Fitting a nanobody to a bacterial DUF3010 protein

A proline sits just where a loop runs into a strand on this bacterial DUF3010 family protein. Two glutamates lie shortly before it, and the strand beyond offers backbone hydrogen bonds and nonpolar side chains. Our binder for this site is a 116-residue nanobody. Every structure here is a model, and every effect on binding is a computed judgment rather than a measurement.

The target: MIVCGMEMAASESRLVLLSGNKSDFHHLDVKPRKIKIADDENAEEVRAFRDSLFAFLRAKNVDMVAIKKRGKKGEYAGGPIGFKLEAIAQLYEECPVSLIAAQTITVNINRHAPEIPDTLLKYQYAAFQTAFTVLP

The starting nanobody: QVQLQESGGGLVQAGGSLRLSCVASGRIPSDAYMVWFRQAPGKERKFVAAIRGGRTIYAESVKGRFTISRDNAKNTVHLQMNSLKPEDTAVYYCHSFSDTDPDQYWGKGTQVTVSS

Predicted structure:
Amino acid sequence: MIVCGMEMAASESRLVLLSGNKSDFHHLDVKPRKIKIADDENAEEVRAFRDSLFAFLRAKNVDMVAIKKRGKKGEYAGGPIGFKLEAIAQLYEECPVSLIAAQTITVNINRHAPEIPDTLLKYQYAAFQTAFTVLP
Amino acid sequence: QVQLQESGGGLVQAGGSLRLSCVASGRIPSDAYMVWFRQAPGKERKFVAAIRGGRTIYAESVKGRFTISRDNAKNTVHLQMNSLKPEDTAVYYCHSFSDTDPDQYWGKGTQVTVSS
């Protein structure tokens, strides 16, 4: 089972692929590690982001997409571009795409305490935790 | 705690049909995915089909041959498998997942064997 974890931050989708299960998982260290949207107010650039993301998911044979759910209200609410990227990712029709609550991720990470693969860059850590949360 | 139990697996000839069932023994959130995965010998577990709120999703390899359906009153999900091929041979797992439950639920699997 290949899980793609995602964090939408600033104007980019940060990506991690994990294979296996919570007891024995592997980071699939593939490129790109993130996909940016050049201009979220330009329809051609919105379509380019979609096409790049969907091509990545198909090419890597992803079985499940897990997106770290963004806060909509309050002091810690997510930025507007990230919600556009989240919505675009939810249009993917070739596997389940789930928004994972931050508290669900935190509970899962605290319960299992997985070691962070040394192949990850620091900006990928939230996407990693999100992918790990949905592994069997 | 939710437990998932699959049934309906067996041996069938190529071109035949099987209907798998998965019964949940506890409450499944209304916004949860109910998902079928399969694992062929020596291979990774792969997505087959999912249902959430009446919307269905299929892996390309099974589109047009497999149909997922859900009976909320009986807390059951079904996988109708038609036009079976030898490459459909696998253990089929039922899975439930939602963003409102930190736990995931997997069934123990049911064997499907498609002979030439």
């Amino acid at each position: 089972m290949i899980v793609c974890g995602m964090e939408m931050a600033a104007s980019e989708s940060r990506l991690v692929l994990l294979s296996g299960n919570k007891s024995d998982f592997h980071h699939l260290d593939v490129k790109p590690r993130k996909i940016k949207i050049a201009d979220d107010e330009n329809a051609e650039e919105v379509r380019a982001f979609r096409d790049s993301l969907f091509a990545f998911l198909r090419a890597k044979n992803v079985d499940m997409v897990a997106i770290k759910k963004r806060g909509k209200k309050g002091e810690y609410a997510g930025g507007p571009i990230g919600f556009k990227l989240e919505a675009i990712a939810q249009l993917y029709e070739e596997c389940p795409v789930s928004l994972i609550a931050a508290q669900t991720i935190t509970v899962n990470i605290n319960r299992h305490a997985p070691e962070i693969p040394d192949t990850l860059l620091k900006y990928q850590y939230a996407a990693f935790q999100t992918a790990f949360t949905v592994l069997p | 705690q939710v437990q998932l139990q699959e049934s309906g697996g067996g041996l069938v000839q190529a071109g035949g049909s099987l209907r798998l069932s998965c019964v949940a023994s506890g409450r499944i959130p209304s916004d949860a995915y109910m998902v079928w995965f399969r694992q062929a010998p020596g291979k990774e577990r792969k997505f087959v089909a999912a249902i959430r709120g009446g919307r269905t999703i299929y892996a390309e390899s099974v589109k047009g041959r497999f149909t997922i359906s859900r009976d909320n009153a009986k807390n059951t999900v079904h996988l109708q498998m038609n036009s079976l091929k030898p490459e459909d041979t696998a253990v089929y797992y039922c899975h439930s997942f939602s963003d409102t439950d930190p736990d995931q639920y997997w069934g123990k699997g049911t064997q499907v064997t498609v002979s030439s």

Numbering runs sequentially along each chain, not by an antibody scheme. Replacements are always in the binder, and the residues they touch are the target's. Each mutant is built on and compared with the baseline, the best design so far.

We begin with Y33W, D99E, T100R and P102H. In CDR1, Tyr33 rests on that proline, Pro96, and hydrogen-bonds to the Val97 backbone. In CDR3, Asp99 touches target Leu99 and Thr104, Thr100 has no steady partner, and Pro102 grazes the Thr104 helix. The mutant behaves as an improved binder in the model and becomes the baseline. Trp33 stays on Pro96 without the hydrogen bond, while Glu99 lies against target Ser98 and Leu99 and bonds to the Leu99 backbone. Arg100 and His102 touch little. Glutamate's longer reach may help, but the four share the credit.

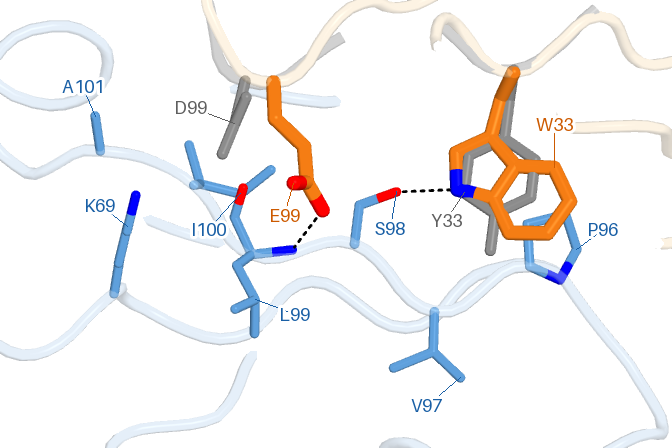
D99E and Y33W by the target's Pro96 to Ala101, with old side chains gray, new ones orange and target residues blue. Each close-up shows one of several predicted models, with close polar atoms joined by dashes; some don't hold up in repeat predictions, and the text doesn't count them.

Next come D101S and H102K in CDR3, where Asp101 has no steady contact and His102 brushes Thr104. With these in place, the complex is predicted to form less readily. Ser101 and Lys102 only skim the helix around Thr104, which leaves the decline unexplained.

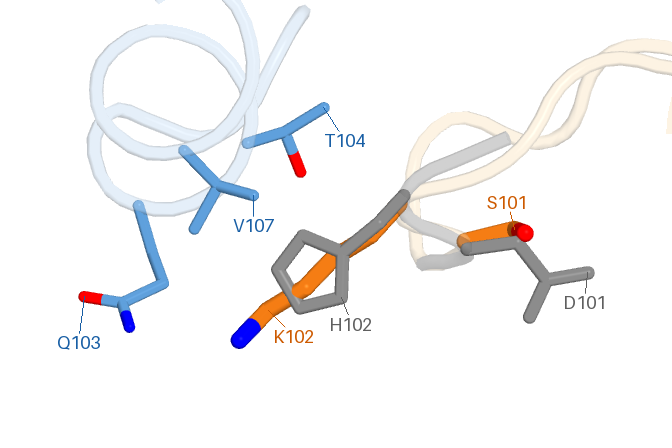
H102K and D101S near target Gln103, Thr104 and Val107.

R55H and Q104E replace a CDR2 arginine that grazes Gln90, Tyr92 and Glu93, and a CDR3 glutamine lying against Val134. The computed outcome is negative for binding. His55 just reaches Glu93, and Glu104 trades its packing for a salt bridge with Lys22. An exposed salt bridge may be poor compensation.

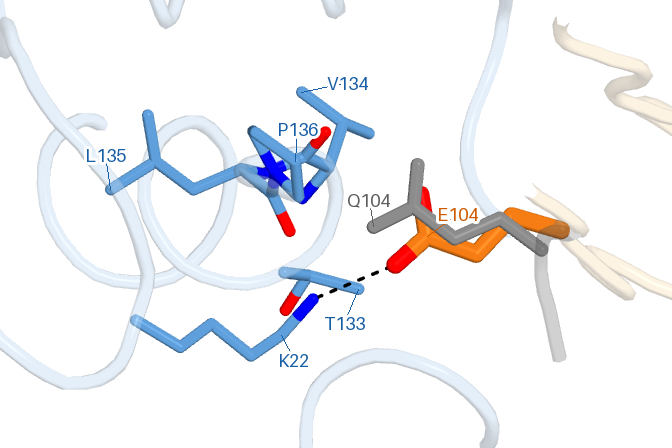
Q104E with target Lys22 and Thr133 to Pro136.

I57E, E99D and D101E alter CDR2's Ile57, which sits on Cys95, the strand-binding Glu99, and the unengaged Asp101. In silico, affinity declines sharply, and no reliable pose emerges. One plausible cause is repulsion between the new acid at 57 and the target's Glu93 and Glu94.

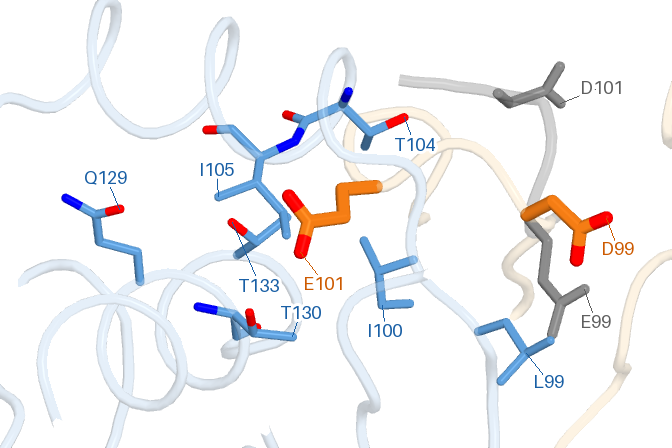
E99D and D101E overlaid on the earlier pose, near target Leu99, Ile100 and Thr104.

I57D, H95A, E99A and D101S change the same three positions plus His95, which brushes Met64. Predicted binding is much weaker than the baseline's, and the model again cannot place the binder confidently. This mutant also brings an acid to the acidic loop, and it removes the side chain that bonds to the strand.

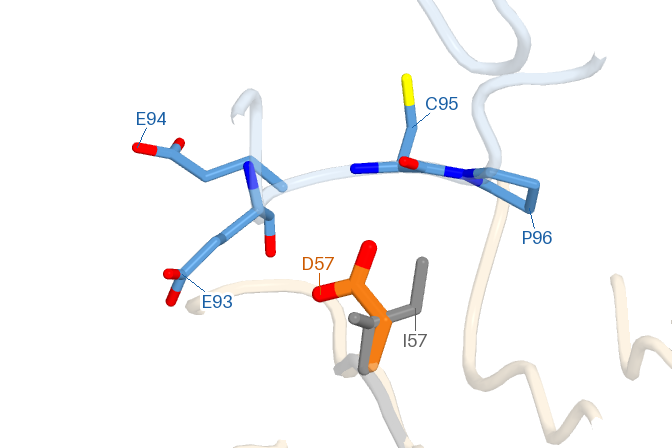
I57D overlaid on the earlier pose, by target Glu93 to Pro96.

Y58W and H102A replace a CDR2 tyrosine with no steady partner and the histidine grazing Thr104. The predicted advantage goes to the mutant by a wide margin, making it the baseline. Trp58 brushes Glu93 and Glu94, and Ala102 brushes Thr104 and Thr133. Elsewhere some packing disappears and binder Glu60 nears the like-charged Glu94, so the contacts hardly explain the gain. Perhaps a small residue at 102 lets CDR3 settle.

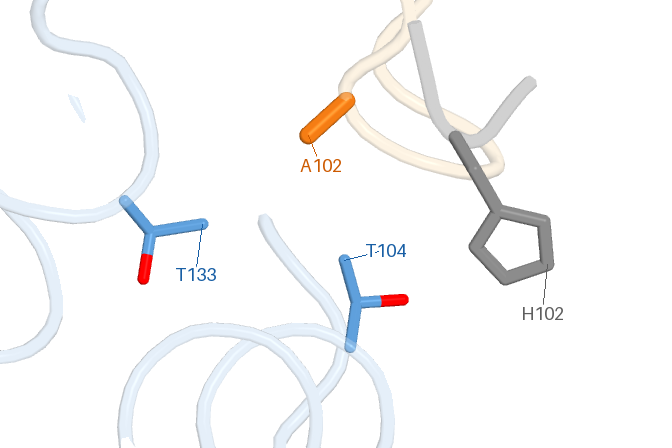
H102A near target Thr104 and Thr133, with the old binder overlaid on the new pose.

W58R, F97L and D101Y follow. Trp58 skims the two glutamates, CDR3's Phe97 lies against target Ile100 and Val134, and Asp101 grazes Thr104. The modelled mutant is a badly compromised binder, despite some added contacts elsewhere. Arg58 and Tyr101 touch little, and Leu97 keeps only Val134. Leucine may be too small to span both nonpolar partners.

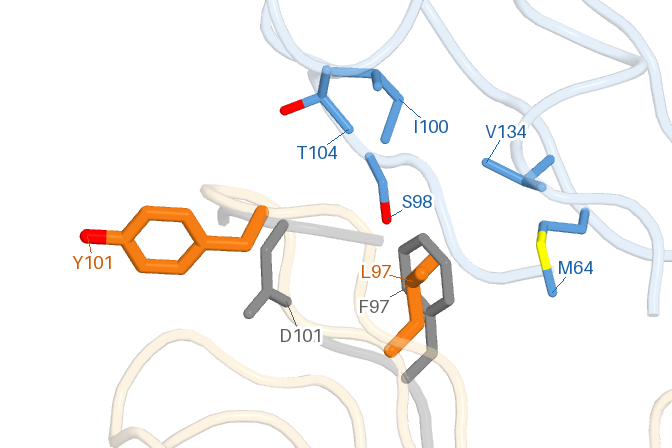
F97L and D101Y with target Ile100, Thr104 and Val134.

R55H, S98D and D103V remove Arg55, now salt-bridged to Glu93, and change two CDR3 residues without steady contacts. The complex is expected to form more readily, and all three carry forward. His55 merely grazes Glu93, while Asp98 and Val103 stay unengaged, so the contacts offer no reason. R55H also appeared in a losing mutant, so its effect may depend on its company.

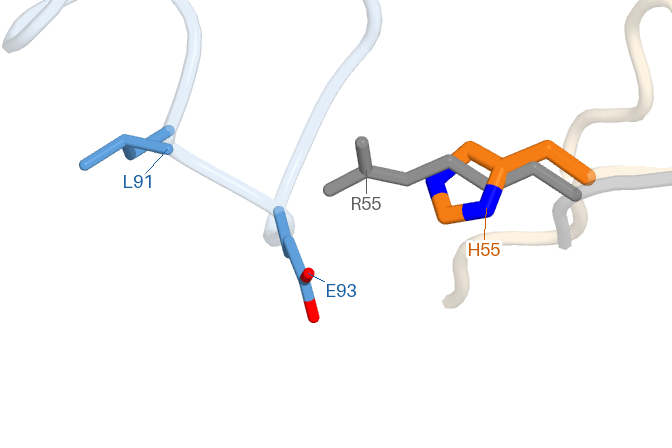
R55H beside target Leu91 and Glu93.

Now consider W33Y, H55R, I57V and R100V. Trp33 covers Pro96 and bonds to target Ser98, His55 grazes Glu93, Ile57 spans Glu93, Cys95 and Pro96, and Arg100 bonds through its backbone to Thr104. The computed result is strongly negative for binding. Tyr33 bonds to Val97 instead, Arg55 finds no partner, and Val57 misses Pro96. Val100 keeps the backbone bond, but those to target Leu99 and Leu135 go. Smaller side chains around the proline may loosen the whole fit.

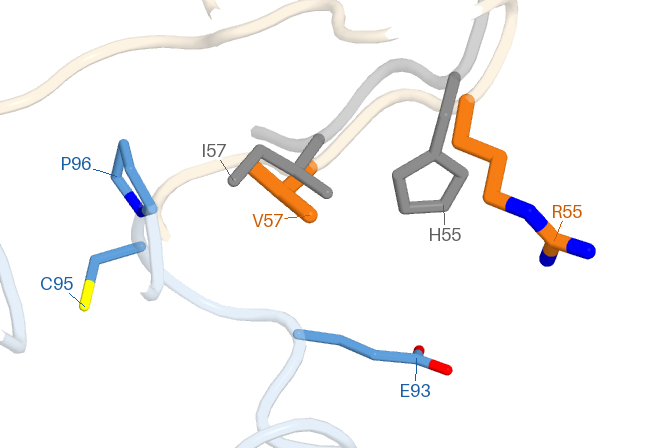
I57V and H55R by target Glu93, Cys95 and Pro96.

W33Y, I57E, F97Y and R100E change both of those residues on Pro96, the ring against target Ile100 and Val134, and the arginine at Thr104. Modelled affinity falls far below the baseline's, with no trustworthy pose. Once again an acid at 57 is a suspect, though never tested alone.

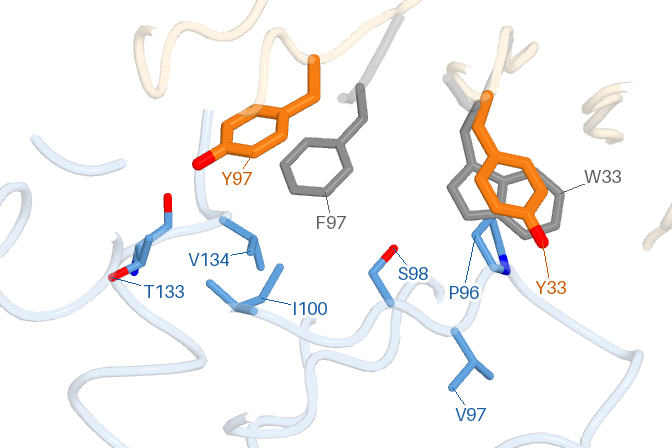
W33Y and F97Y overlaid on the earlier pose, with target Pro96, Ile100 and Val134.

A50L and D101N replace CDR2's Ala50, which just reaches Pro96, and Asp101, which just reaches Thr104. With them in place, predicted binding is much weaker. Leu50 packs against the proline and Trp33 gains strand contacts, but Ile57 loses Pro96. Asn101 still only grazes Thr104. The leucine may crowd a space that is already well filled.

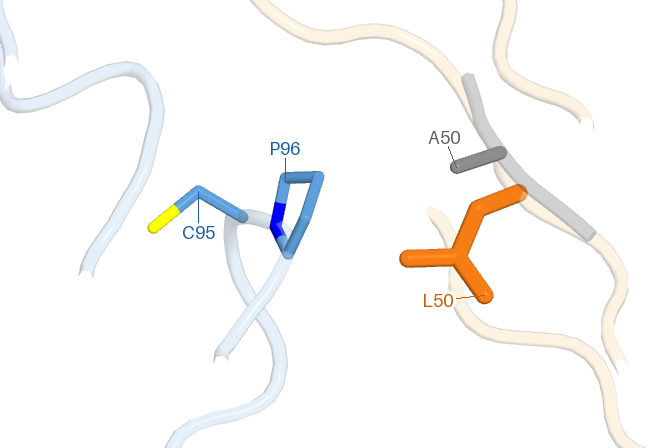
A50L against target Cys95 and Pro96.

I57F, E99H and Q104L affect three patches: Ile57 on the proline loop, Glu99 bonding to target Ser98 and Leu99, and Gln104 bonding to the Val134 and Leu135 backbone. The baseline holds a large predicted advantage. Phe57 keeps only Glu93, His99 scarcely reaches the strand, and Leu104 rests on Val134. The lost hydrogen bonds probably matter, since exposed backbone suits polar partners.

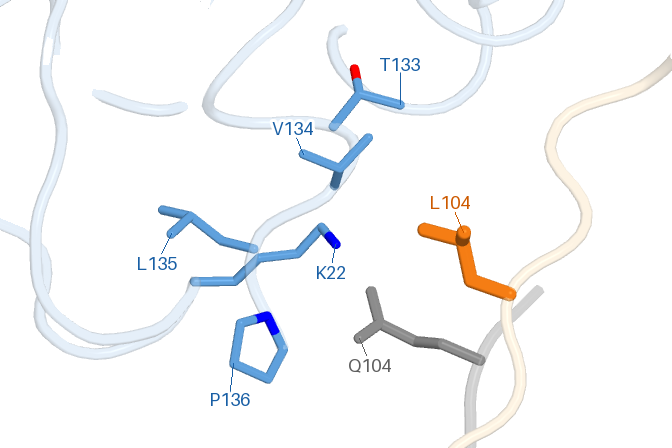
Q104L with target Lys22 and Thr133 to Pro136.

I57G, F97H, E99W and R100K replace the residues holding the proline loop, the Ile100 and Val134 patch, the strand and Thr104. This computes as a far poorer binder. His97 keeps Val134 alone, and the other three make only glancing contact. Losing both packing and hydrogen bonds is the likely cause.

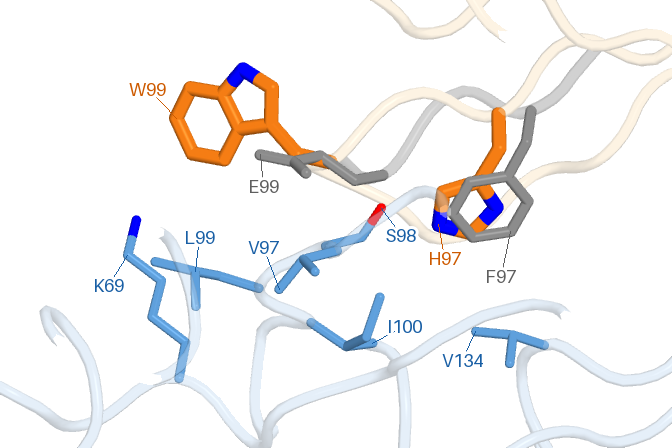
E99W and F97H by target Leu99, Ile100 and Val134.

E99H and Q104F change just the two side chains bonding to the strand and the target's tail. The complex should form far less readily, according to the model. His99 only brushes target Leu99 and Thr104, Phe104 lies against Thr133 and Val134, and Arg100 loses its backbone bond. Even with Ile57 intact, added packing apparently cannot make up for the missing bonds.

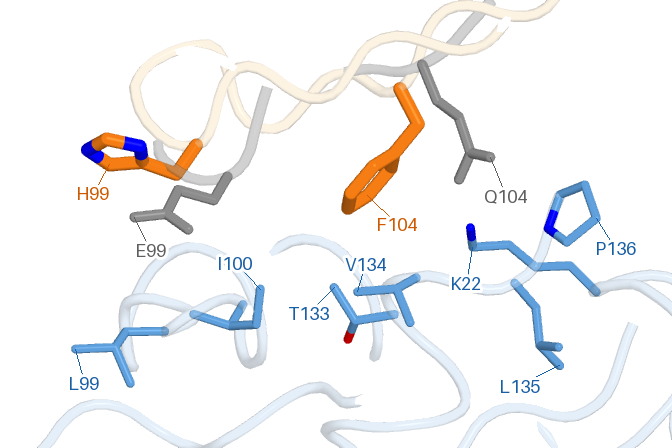
Q104F and E99H near target Leu99, Thr133 and Val134.

R52S, A59H, R100N and A102Y alter Arg100, bonded to Thr104, and three light contacts: Arg52 at Val97, Ala59 at Glu94, and Ala102 at Thr104 and Thr133. The computed effect on binding is heavily negative, and the pose shifts. Tyr102 takes up target Ile100 and Val134, while the other three touch little. Phe97 loses Ile100, and Trp33 loses Pro96 and Ser98. The tyrosine may compete for Phe97's place.

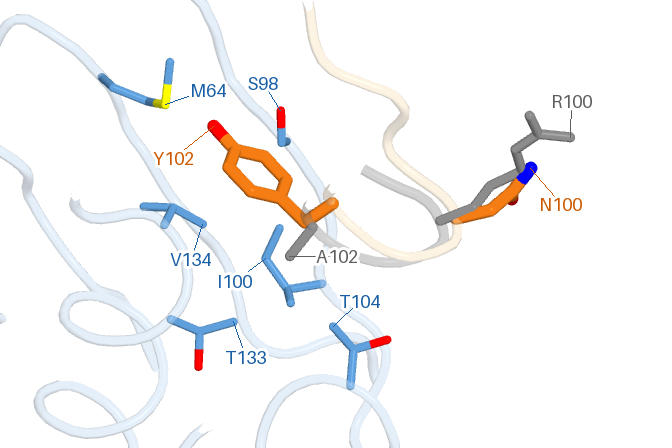
A102Y and R100N with target Ile100, Thr104 and Val134.

H55R, I57Q, F97Y and D101N replace the light contacts at Glu93 and Thr104, along with Ile57 on the proline loop and Phe97 on its nonpolar patch. In silico, affinity drops steeply. Arg55 and Asn101 have no steady partners, Gln57 keeps only Glu93, and Tyr97 swaps Val134 for target Ser98. Trp33 and Arg100 lose their hydrogen bonds. Added polarity probably suits neither packing site.

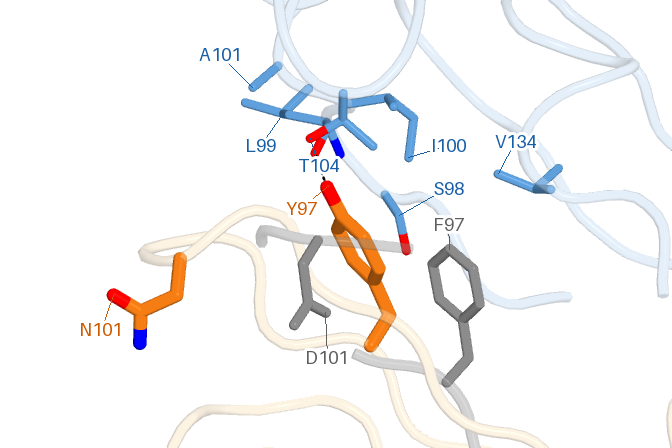
F97Y and D101N by target Ser98, Ile100, Thr104 and Val134.

V35T, R52L and I57L change CDR1's Val35 on Pro96, Arg52 grazing Val97, and Ile57 on the proline loop. Predicted binding is weaker than the baseline's. Leu57 keeps all three of isoleucine's partners, but Thr35 only skims Pro96, Leu52 has no steady contact, and Glu99 loses its bond to target Ser98. Threonine's hydroxyl may be a poor match for the proline ring.

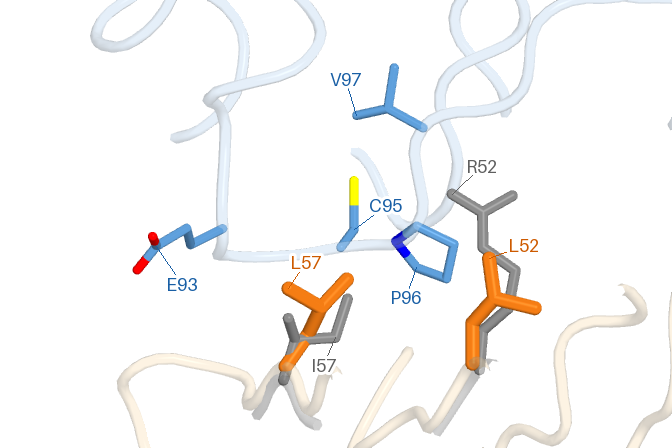
I57L and R52L near target Glu93, Cys95, Pro96 and Val97.

The best design overall therefore carries Y33W, R55H, Y58W, S98D, D99E, T100R, H102A (originally proline) and D103V. It is predicted to bind far better than the start, with a confidently modelled interface.

Its sequence: QVQLQESGGGLVQAGGSLRLSCVASGRIPSDAWMVWFRQAPGKERKFVAAIRGGHTIWAESVKGRFTISRDNAKNTVHLQMNSLKPEDTAVYYCHSFDERDAVQYWGKGTQVTVSS

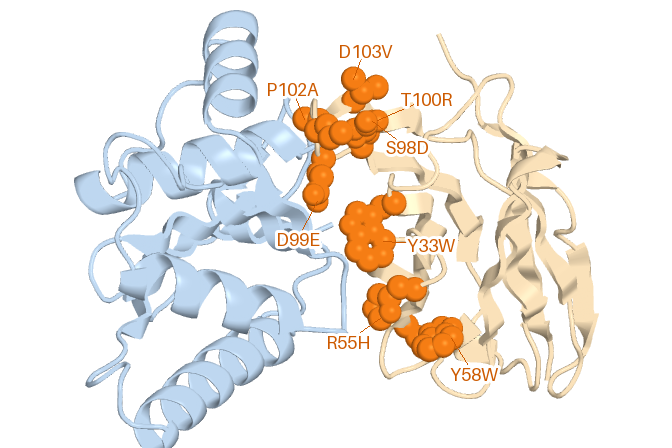
The whole final complex, with the target pale blue, the binder pale orange and side chains that differ from the start as orange spheres.

For this target, the predictions favor a nonpolar cradle around Pro96, built from binder Trp33, Val35, Phe47 and Ile57, with Ala50 left small. In CDR3 they favor phenylalanine at 97 to span target Ile100 and Val134, glutamate at 99 to bond to the strand, a backbone bond from 100 to Thr104, and glutamine at 104 to bond to the tail. The framework, never varied at these contacts, adds Phe37, Glu44, Arg45 and Trp106 around target Met1, and a salt bridge from Lys46 to target Asp63. Trp58 and Ala102 arrive together with the largest predicted gain, though neither touches much.

The predictions disfavor acids at 57, bulk at 50 or 102, and giving up the hydrogen bonds at 99 and 104 for larger or greasier groups. Because every mutant combines replacements, each of these preferences is an inference from the pattern.